# Reading a nanobody interface with a bacterial PIN domain protein

Target, a bacterial PIN domain-containing protein: MRYLLDTHAILWWRQDDPRLPHRIDALLQSTENEILFSQVSLWEIAIKRSLGKLKLEGSLEEFVDGLRNEQGFVMLPLDVSHFTRLETLPYHHGDPFDRLLIAQAMEIGAIAVTDDAAWKKYRVKTRW

Starting binder, a nanobody (VHH): EVQLVESGGGLVQAGGSLRLSCVASGITIEDGILAWYRQPPGNERDWVATIWGGATYYADSVKGRFTVSRDNAKNTLYLQMNSLEPEDTATYYCWDRLLEIWGQGTLVTVSS

Predicted starting complex, target first:
């Protein structure tokens, strides 16, 4: 199964945060699943770090390397098709980061790992 | 300390208008992604409107009736609510998306 993490899921996984449900932790460890994280989430993380709202150990590059090389997660780059889908995405949610993540999940047919109920207003499968 | 403080709520008859204010301190709202949410009695908090840069976005239920704006000189976010309906009854909150800070809310009651 192909999963796309929302930004909080990425952070909680990397930090071993107990707010991440055990079943999601097991899902992310399964070798049968392809786990994706978006460049959109990296953009949000970079902004929050620049504002002093989010602290990571080490650099953003080291954080990304950990996700890719230690966890085996796949980085999902932005593509024109994601923006094309965003242009027609209904406004059930006003959050620009989440709206682009939703567009990516729809475009690639991924299941979103998120506890945000606003995602359920879109035709995207969610797991939490 | 960063704070968002809402005001302008009250009791209004259906068809009426109200203007809500959200005064920010400790941050500059010009660069922010700011939103209004509302929580009807006994229900979850629902998105109402967002302002980011020069762009505004609205939930379908309020589109054409509500207008979000800001006054950068006063560091204040506004919600102009026209043609109010009883279904608009809720506690209204302002929200800073990037700092993840809520105001304390202001109650709007729309009577029939």
């Amino acid at each position: 199964m192909r999963y796309l993490l929302d930004t909080h899921a990425i952070l909680w996984w990397r930090q071993d945060d107990p707010r991440l449900p055990h079943r999601i932790d097991a899902l992310l460890q399964s070798t049968e699943n392809e786990i994706l994280f978006s460049q959109v989430s990296l953009w949000e993380i970079a902004i929050k770090r620049s504002l002093g709202k989010l602290k990571l150990e080490g650099s953003l590059e080291e954080f990304v390397d950990g996700l890719r090389n230690e966890q085996g997660f796949v980085m999902l780059p932005l593509d024109v098709s994601h923006f094309t889908r965003l242009e027609t995405l209904p406004y059930h949610h006003g959050d620009p980061f989440d709206r682009l993540l939703i567009a990516q999940a729809m475009e690639i047919g991924a299941i979103a790992v998120t506890d945000d109920a606003a995602w359920k207003k879109y035709r995207v499968k969610t797991r939490w | 300390e960063v704070q968002l403080v809402e005001s302008g709520g009250g009791l209004v008859q259906a068809g009426g208008s109200l203007r809500l204010s959200c005064v920010a301190s400790g941050i500059t709202i010009e660069d922010g992604i700011l939103a209004w949410y509302r929580q009807p009695p006994g229900n979850e908090r629902d998105w109402v409107a967002t302002i980011w840069g020069g762009a505004t976005y609205y939930a379908d239920s309020v589109k054409g009736r509500f207008t979000v704006s800001r006054d950068n000189a006063k560091n204040t976010l506004y919600l102009q609510m026209n043609s109010l309906e009883p279904e608009d009854t809720a506690t209204y909150y302002c929200w800073d998306r990037l700092l993840e800070i809520w105001g304390q809310g202001t109650l709007v009651t729309v009577s029939s």

The site joins helical target residues, including H8, E44, I47, K48, L51, P96 and F97, with loop residues K53 and Y91 to D95. In the starting binder, CDR1 residue I33 rests on target P96 and F97, while CDR2 and framework W47 lie along target Y91 to P96. CDR3 faces the charged and nonpolar residues around target K48.

All structures and binding effects here come from prediction, not laboratory measurement. Each candidate is built from and compared with the parent, the best design so far. Mutations are always in the binder, and numbering is sequential along each chain rather than following an antibody scheme.

## Candidate 1

Q: Is the variant with Y to R at position 57 and L to G at position 98 predicted to outperform the parent?

A: No, it is predicted to underperform badly, and no reliable pose emerges. In the parent, binder Y57 rests on target Y91, and binder L98 on target I47, L51 and F97. Glycine has no side chain to cover that nonpolar patch, though either mutation could be responsible.

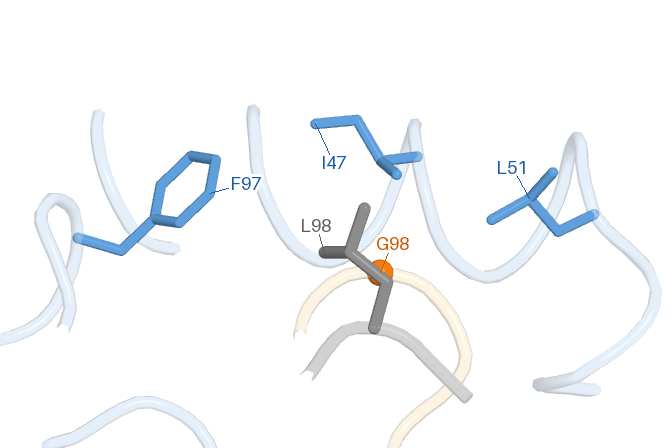
L to G at position 98 near target I47, L51 and F97, with the old side chain gray, the new residue orange and target residues blue. Throughout, dashed lines are the polar contacts of just the one model drawn; the text counts only contacts that most of the models share.

## Candidate 2

Q: Do D to Y at position 31, R to T at position 97 and E to D at position 100 improve predicted binding?

A: No, they bring a large predicted regression, with no dependable pose. Binder D31 has no stable contact to lose, but R97 forms salt bridges with target E44 and D95, and binder E100 with target K48. Neutral threonine and shorter aspartate plausibly undo these pairings.

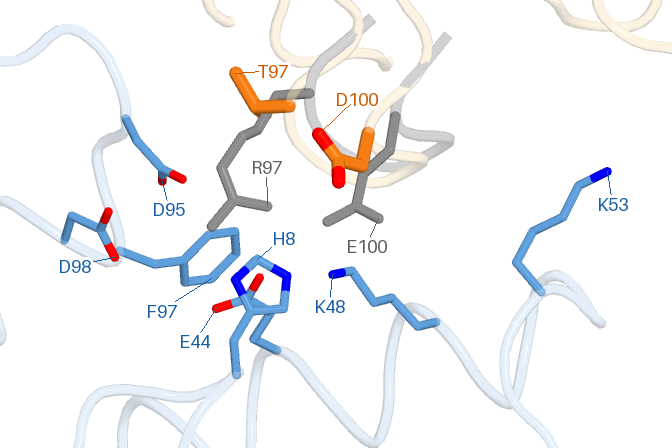
R to T at position 97 and E to D at position 100, near target H8, E44, K48 and D95.

## Candidate 3

Q: With T to D at position 28, A to L at position 59 and R to K at position 97, would predicted binding suffer?

A: No, predicted binding improves, and this becomes the parent. Binder K97 keeps both salt bridges and adds packing on target F97, while binder T50 gains a hydrogen bond to the backbone of target G94. Position 28 stays off the interface and position 59 still only grazes target Y91. Lysine is thus a likely contributor, though it is not tested alone.

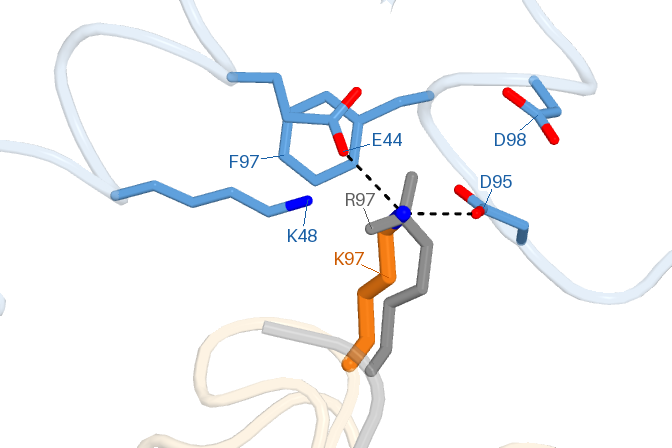
R to K at position 97, near target E44, K48, D95 and F97.

## Candidate 4

Q: Are Y to R at position 57, L to I at position 59 and L to G at position 99 a predicted help, a hindrance or neither?

A: A predicted hindrance. Binder R57 hydrogen-bonds to target Y91, but both it and binder T50 lose their bonds to target G94. Binder I59 makes no lasting contact, and G99 gives up leucine's packing on target L51 and K53 and the backbone bond to K53.

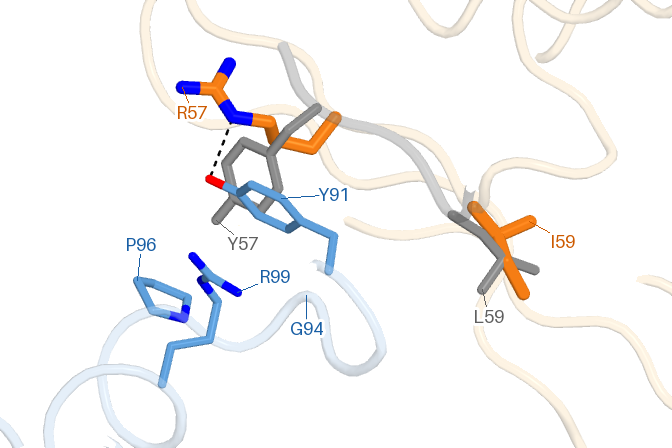
Y to R at position 57 and L to I at position 59, near target Y91, G94 and P96.

## Candidate 5

Q: Following Y to T at position 57 and E to Y at position 100, how does predicted binding compare with the parent's?

A: It is predicted to be worse, and the pose shifts. Binder T57 keeps target Y91 but loses G94. Binder Y100 trades the salt bridge with target K48 for contacts with target H8, W12 and D115, while binder I33 leaves target P96. The new contacts apparently fail to replace the old.

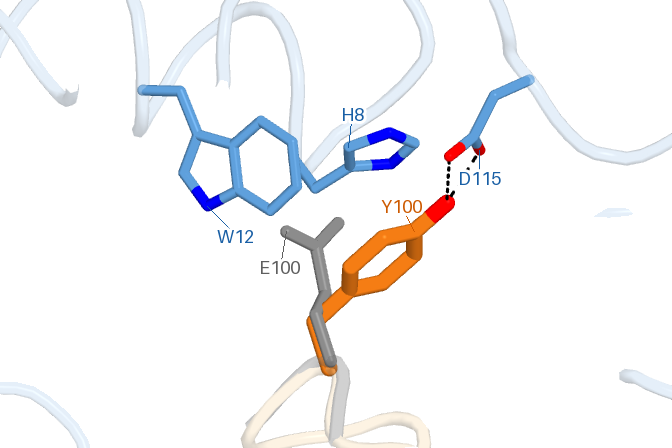
E to Y at position 100 near target H8, W12 and D115, with the old binder laid onto the new pose.

## Candidate 6

Q: Going by the prediction, is G to S at position 54 with Y to W at position 57 worth pursuing?

A: Yes, it is predicted to bind better and becomes the parent. Binder W57 keeps tyrosine's contacts with target Y91 and G94, including the hydrogen bond, and also reaches target P96. Position 54 has no stable contact either way, so the broader ring, well suited to packing against proline, is the likelier cause.

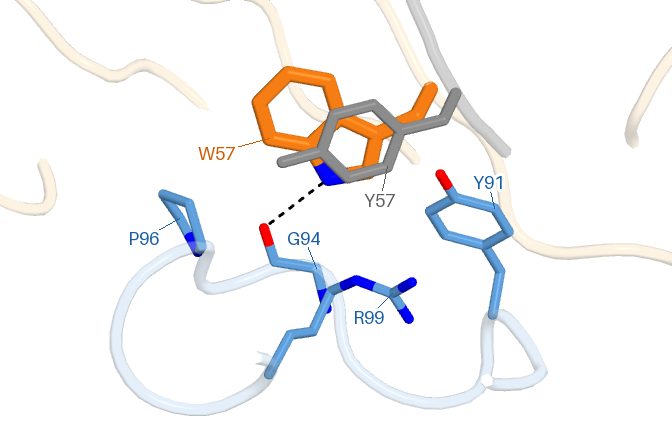
Y to W at position 57, near target Y91, G94 and P96.

## Candidate 7

Q: Is the variant with L to Y at position 59 and L to E at position 98 expected to outperform the parent?

A: No, it is expected to underperform. Binder Y59 only brushes target Y91 and H92. Binder E98 gains a salt bridge with target K53 but leaves target I47 and F97, and binder D46 loses its salt bridge with target K121. A charge seems a poor substitute for leucine's nonpolar packing.

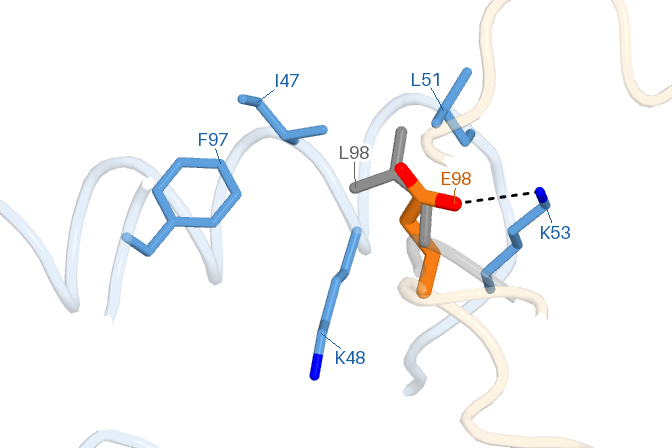
L to E at position 98, near target I47, L51, K53 and F97.

## Candidate 8

Q: Do W to R at position 57, Y to V at position 58 and K to N at position 97 represent a predicted improvement?

A: No, a severe predicted regression, without a credible pose. Binder Y58 hardly meets the target in the parent, so the likelier costs are the ring on target Y91, G94 and P96 and the charge paired with target E44 and D95.

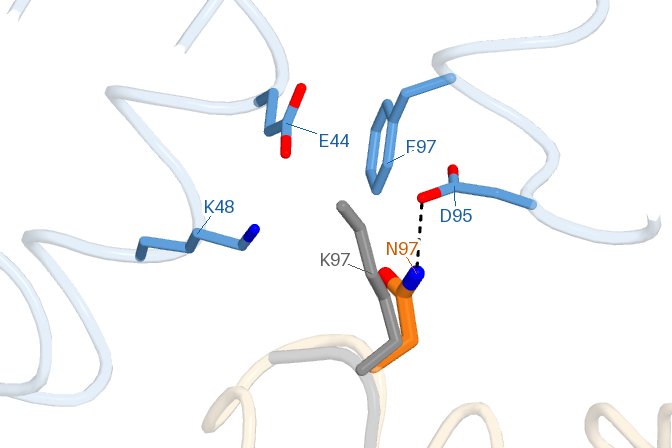
K to N at position 97, near target E44, K48, D95 and F97.

## Candidate 9

Q: With Y to V at position 58 and L to D at position 99, would modelled binding suffer?

A: No, modelled binding improves, and both mutations pass into the new parent. Binder D99 replaces a backbone hydrogen bond to target K53 with a salt bridge and packing. Binder V58 still only skims target Y91, but nearby binder D60 now hydrogen-bonds to that residue's backbone. Either gain may outweigh binder L98 slipping off target L51.

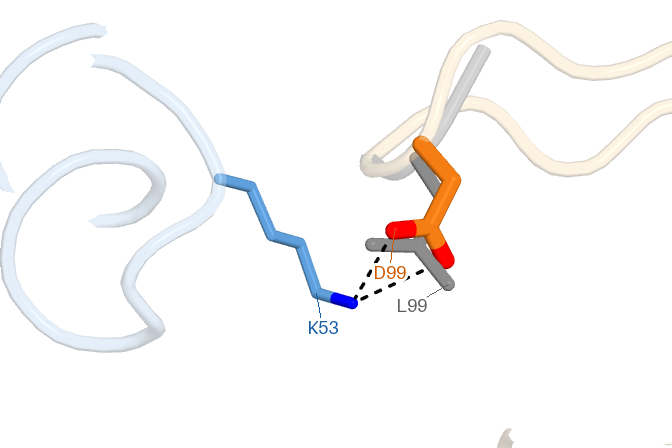
L to D at position 99, beside target K53.

## Candidate 10

Q: What is the predicted verdict on L to A at position 59 with K to T at position 97: help, hindrance or neither?

A: A hindrance, as predicted here. Binder L59, which packs on target H92 in this parent, loses that contact as alanine. Short, neutral T97 scarcely reaches target D95 and forms neither of lysine's salt bridges.

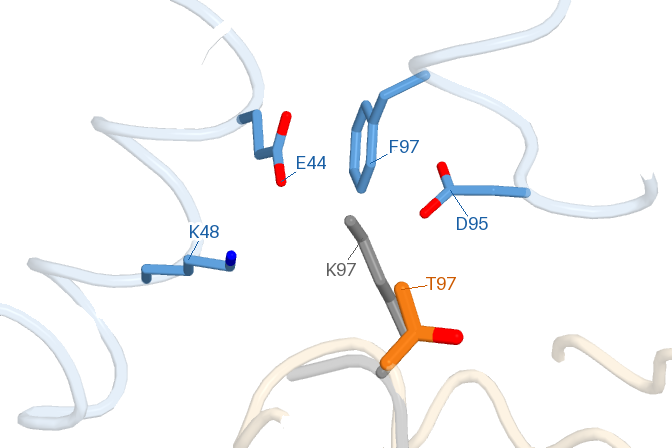
K to T at position 97, near target E44, K48, D95 and F97.

## Candidate 11

Q: After I to D at position 27, W to N at position 57 and K to N at position 97, how does the binder compare with the parent?

A: It is predicted to bind far worse. Binder D27 gains a salt bridge with target K53, and N57 and N97 hydrogen-bond to target Y91 and D95 respectively. These additions apparently cannot offset tryptophan's lost packing on target G94 and P96 and lysine's lost salt bridges.

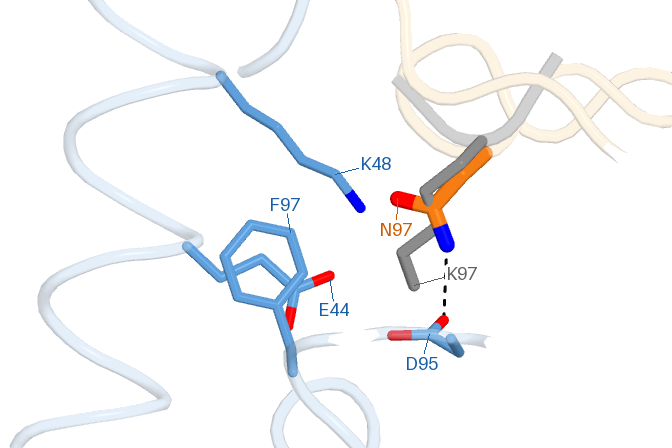
K to N at position 97, near target E44, D95 and F97.

## Candidate 12

Q: Does the prediction make W to N at position 52 with L to I at position 59 worth pursuing?

A: No, predicted binding is much worse. Binder W52 packs on target W43 and P96, whereas small, polar asparagine holds no stable contact. Binder I59 loses target H92, and binder D60 loses a hydrogen bond to target Y91. Losing the large ring probably matters, but its effect is not isolated.

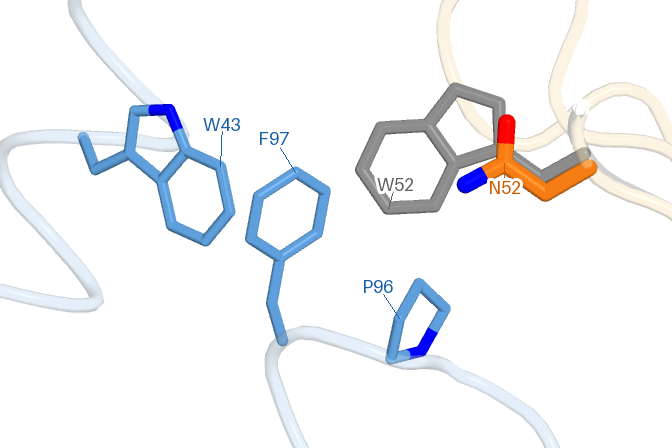
W to N at position 52, near target W43, P96 and F97.

## Candidate 13

Q: Is the variant with I to V at position 33, K to L at position 97 and L to F at position 98 predicted to outperform the parent?

A: No, it is predicted to fall short. Binder F98 adds packing on target L51 and F97, but smaller V33 loses target F97. Binder L97 packs on target D95 and F97 as lysine does, yet has no salt bridges, suggesting that this position needs charge as well as bulk.

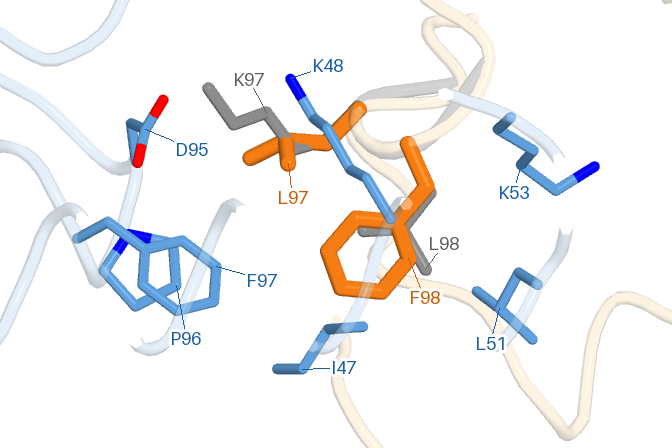
K to L at position 97 and L to F at position 98, near target I47, L51, D95 and F97.

## Candidate 14

Q: Do K to T at position 97 and D to L at position 99 improve computed binding?

A: No, computed binding regresses. Restoring binder L99 recovers the backbone bond to target K53, and binder L98 regains target L51 and F97. However, the salt bridges to target E44, D95 and K53 all disappear, which probably costs more than the packing returns.

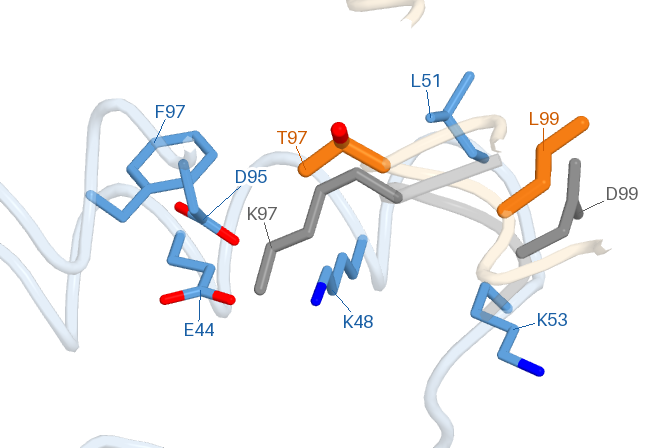
K to T at position 97 and D to L at position 99, near target E44, L51, K53 and D95.

## Candidate 15

Q: With T to S at position 50 and L to V at position 98, would predicted binding suffer?

A: Yes, it is predicted to suffer. Binder S50 keeps a hydroxyl but loses the hydrogen bond to target G94, perhaps because threonine's methyl group helps orient it. Shorter V98 touches target L51 and K53 but no longer packs on I47 or K48.

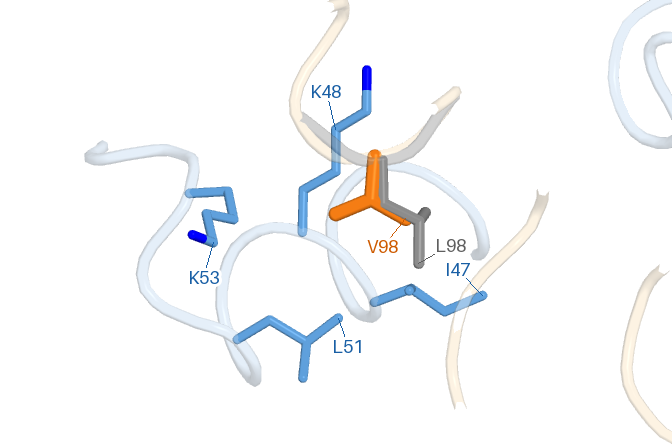
L to V at position 98, near target I47, K48, L51 and K53.

## Candidate 16

Q: Are L to F at position 98 and E to D at position 100 expected to help, hinder or do neither?

A: They are expected to hinder binding. Binder F98 gains target L51 and F97 while leaving K53. Binder D100 keeps glutamate's charge but loses both the hydrogen bond to target H8 and the salt bridge with target K48, suggesting that it is too short.

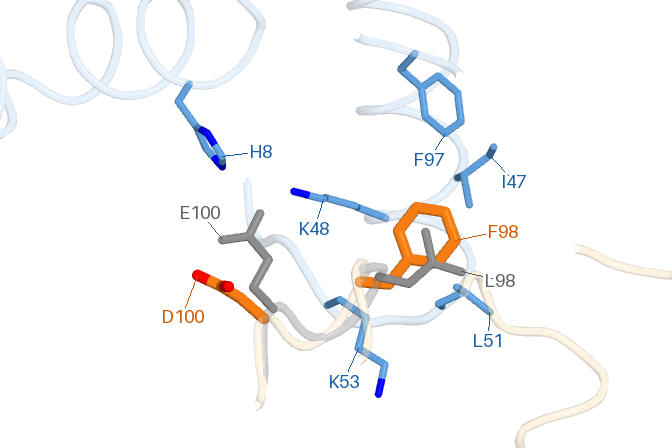
L to F at position 98 and E to D at position 100, near target H8, K48, L51 and F97.

## Candidate 17

Q: Following T to Q at position 50, W to H at position 52 and D to W at position 99, how does the binder compare with the parent?

A: Its predicted binding is far worse, and no trustworthy pose is found. The replaced residues hold target G94, W43, P96 and K53 in the parent. Glutamine may crowd the loop, histidine offers a smaller ring and tryptophan lacks aspartate's charge, but these effects cannot be separated.

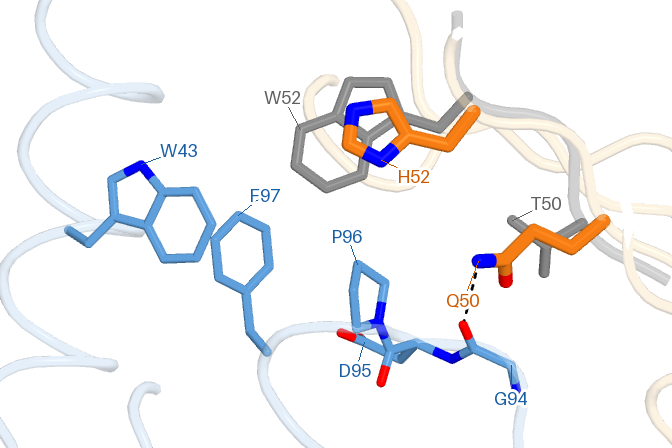
T to Q at position 50 and W to H at position 52, near target W43, G94 and P96.

## Candidate 18

Q: On predicted binding, is W to K at position 57 with L to A at position 59 worth pursuing?

A: No, it is predicted to bind much worse. Binder K57 keeps only target Y91, and A59 loses target H92. Binder T50 and D60 also lose their hydrogen bonds to the target backbone, suggesting that the larger side chains help seat this whole face against the loop.

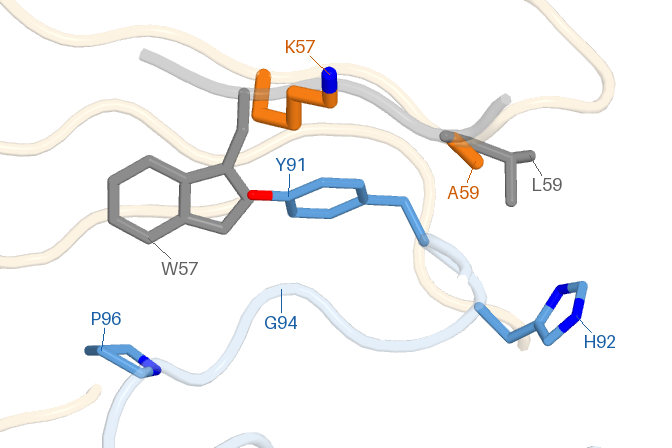
W to K at position 57 and L to A at position 59, near target Y91, H92, G94 and P96.

## Candidate 19

Q: Is the variant with W to K at position 57, L to A at position 59 and K to S at position 97 predicted to outperform the parent?

A: No, it is predicted to do far worse, with no convincing pose. It repeats candidate 18 and also removes the charge paired with target E44 and D95. Since candidate 18 still has a pose, binder K97 plausibly helps hold the complex in place.

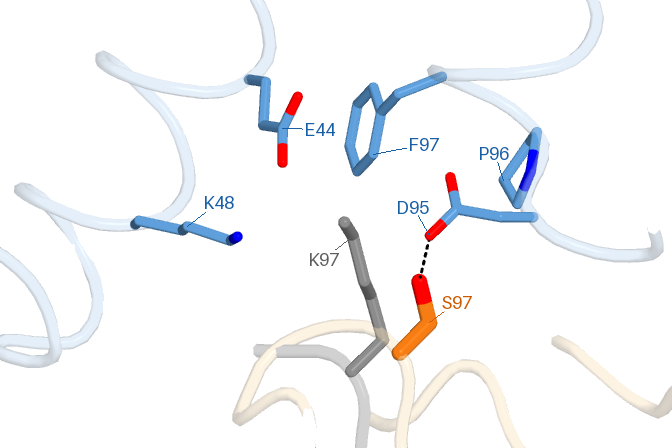
K to S at position 97, near target E44, K48, D95 and F97.

## What the predictions favor for this target

The best design is candidate 9, which carries the mutations of candidates 3 and 6 along with its own. It has a confidently modelled interface and is predicted to bind far better than the starting nanobody.

Final binder: EVQLVESGGGLVQAGGSLRLSCVASGIDIEDGILAWYRQPPGNERDWVATIWGSATWVLDSVKGRFTVSRDNAKNTLYLQMNSLEPEDTATYYCWDKLDEIWGQGTLVTVSS

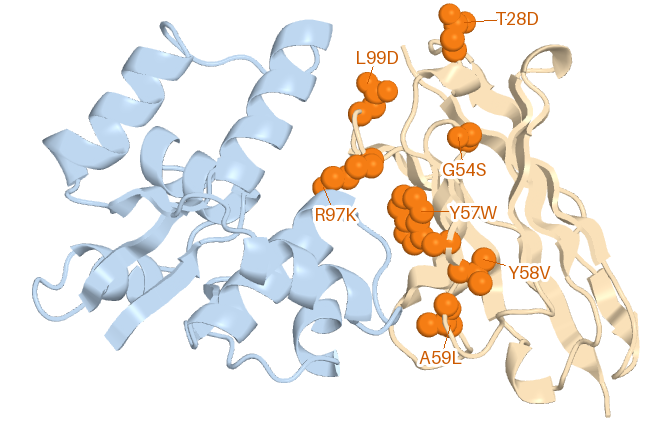
The final complex, with the target pale blue, the binder pale orange and side chains that differ from the start as orange spheres.

Because mutations come in groups, the preferences at single positions are inferences. Along target Y91 to F97, the predictions favor broad aromatic and nonpolar cover: binder W57 on target Y91, G94 and P96, binder W52 on target W43 and P96, and binder I33 on target P96 and F97. Binder W47 and L59 add packing, while T50 and D60 hydrogen-bond to the target backbone.

In CDR3, they favor matched charges with enough reach: binder K97 for target E44 and D95, binder D99 for target K53, and binder E100 for target K48 and H8. Among these, leucine at position 98 supplies nonpolar contact with target I47. Binder D46 adds a framework salt bridge with target K121.

The predictions disfavor neutral residues at position 97, nonaromatic residues at position 57, smaller side chains at position 52, and a shortened or neutralized position 100. No candidate replacing binder L98 comes out ahead, and new contacts elsewhere do not make up for losing these anchors.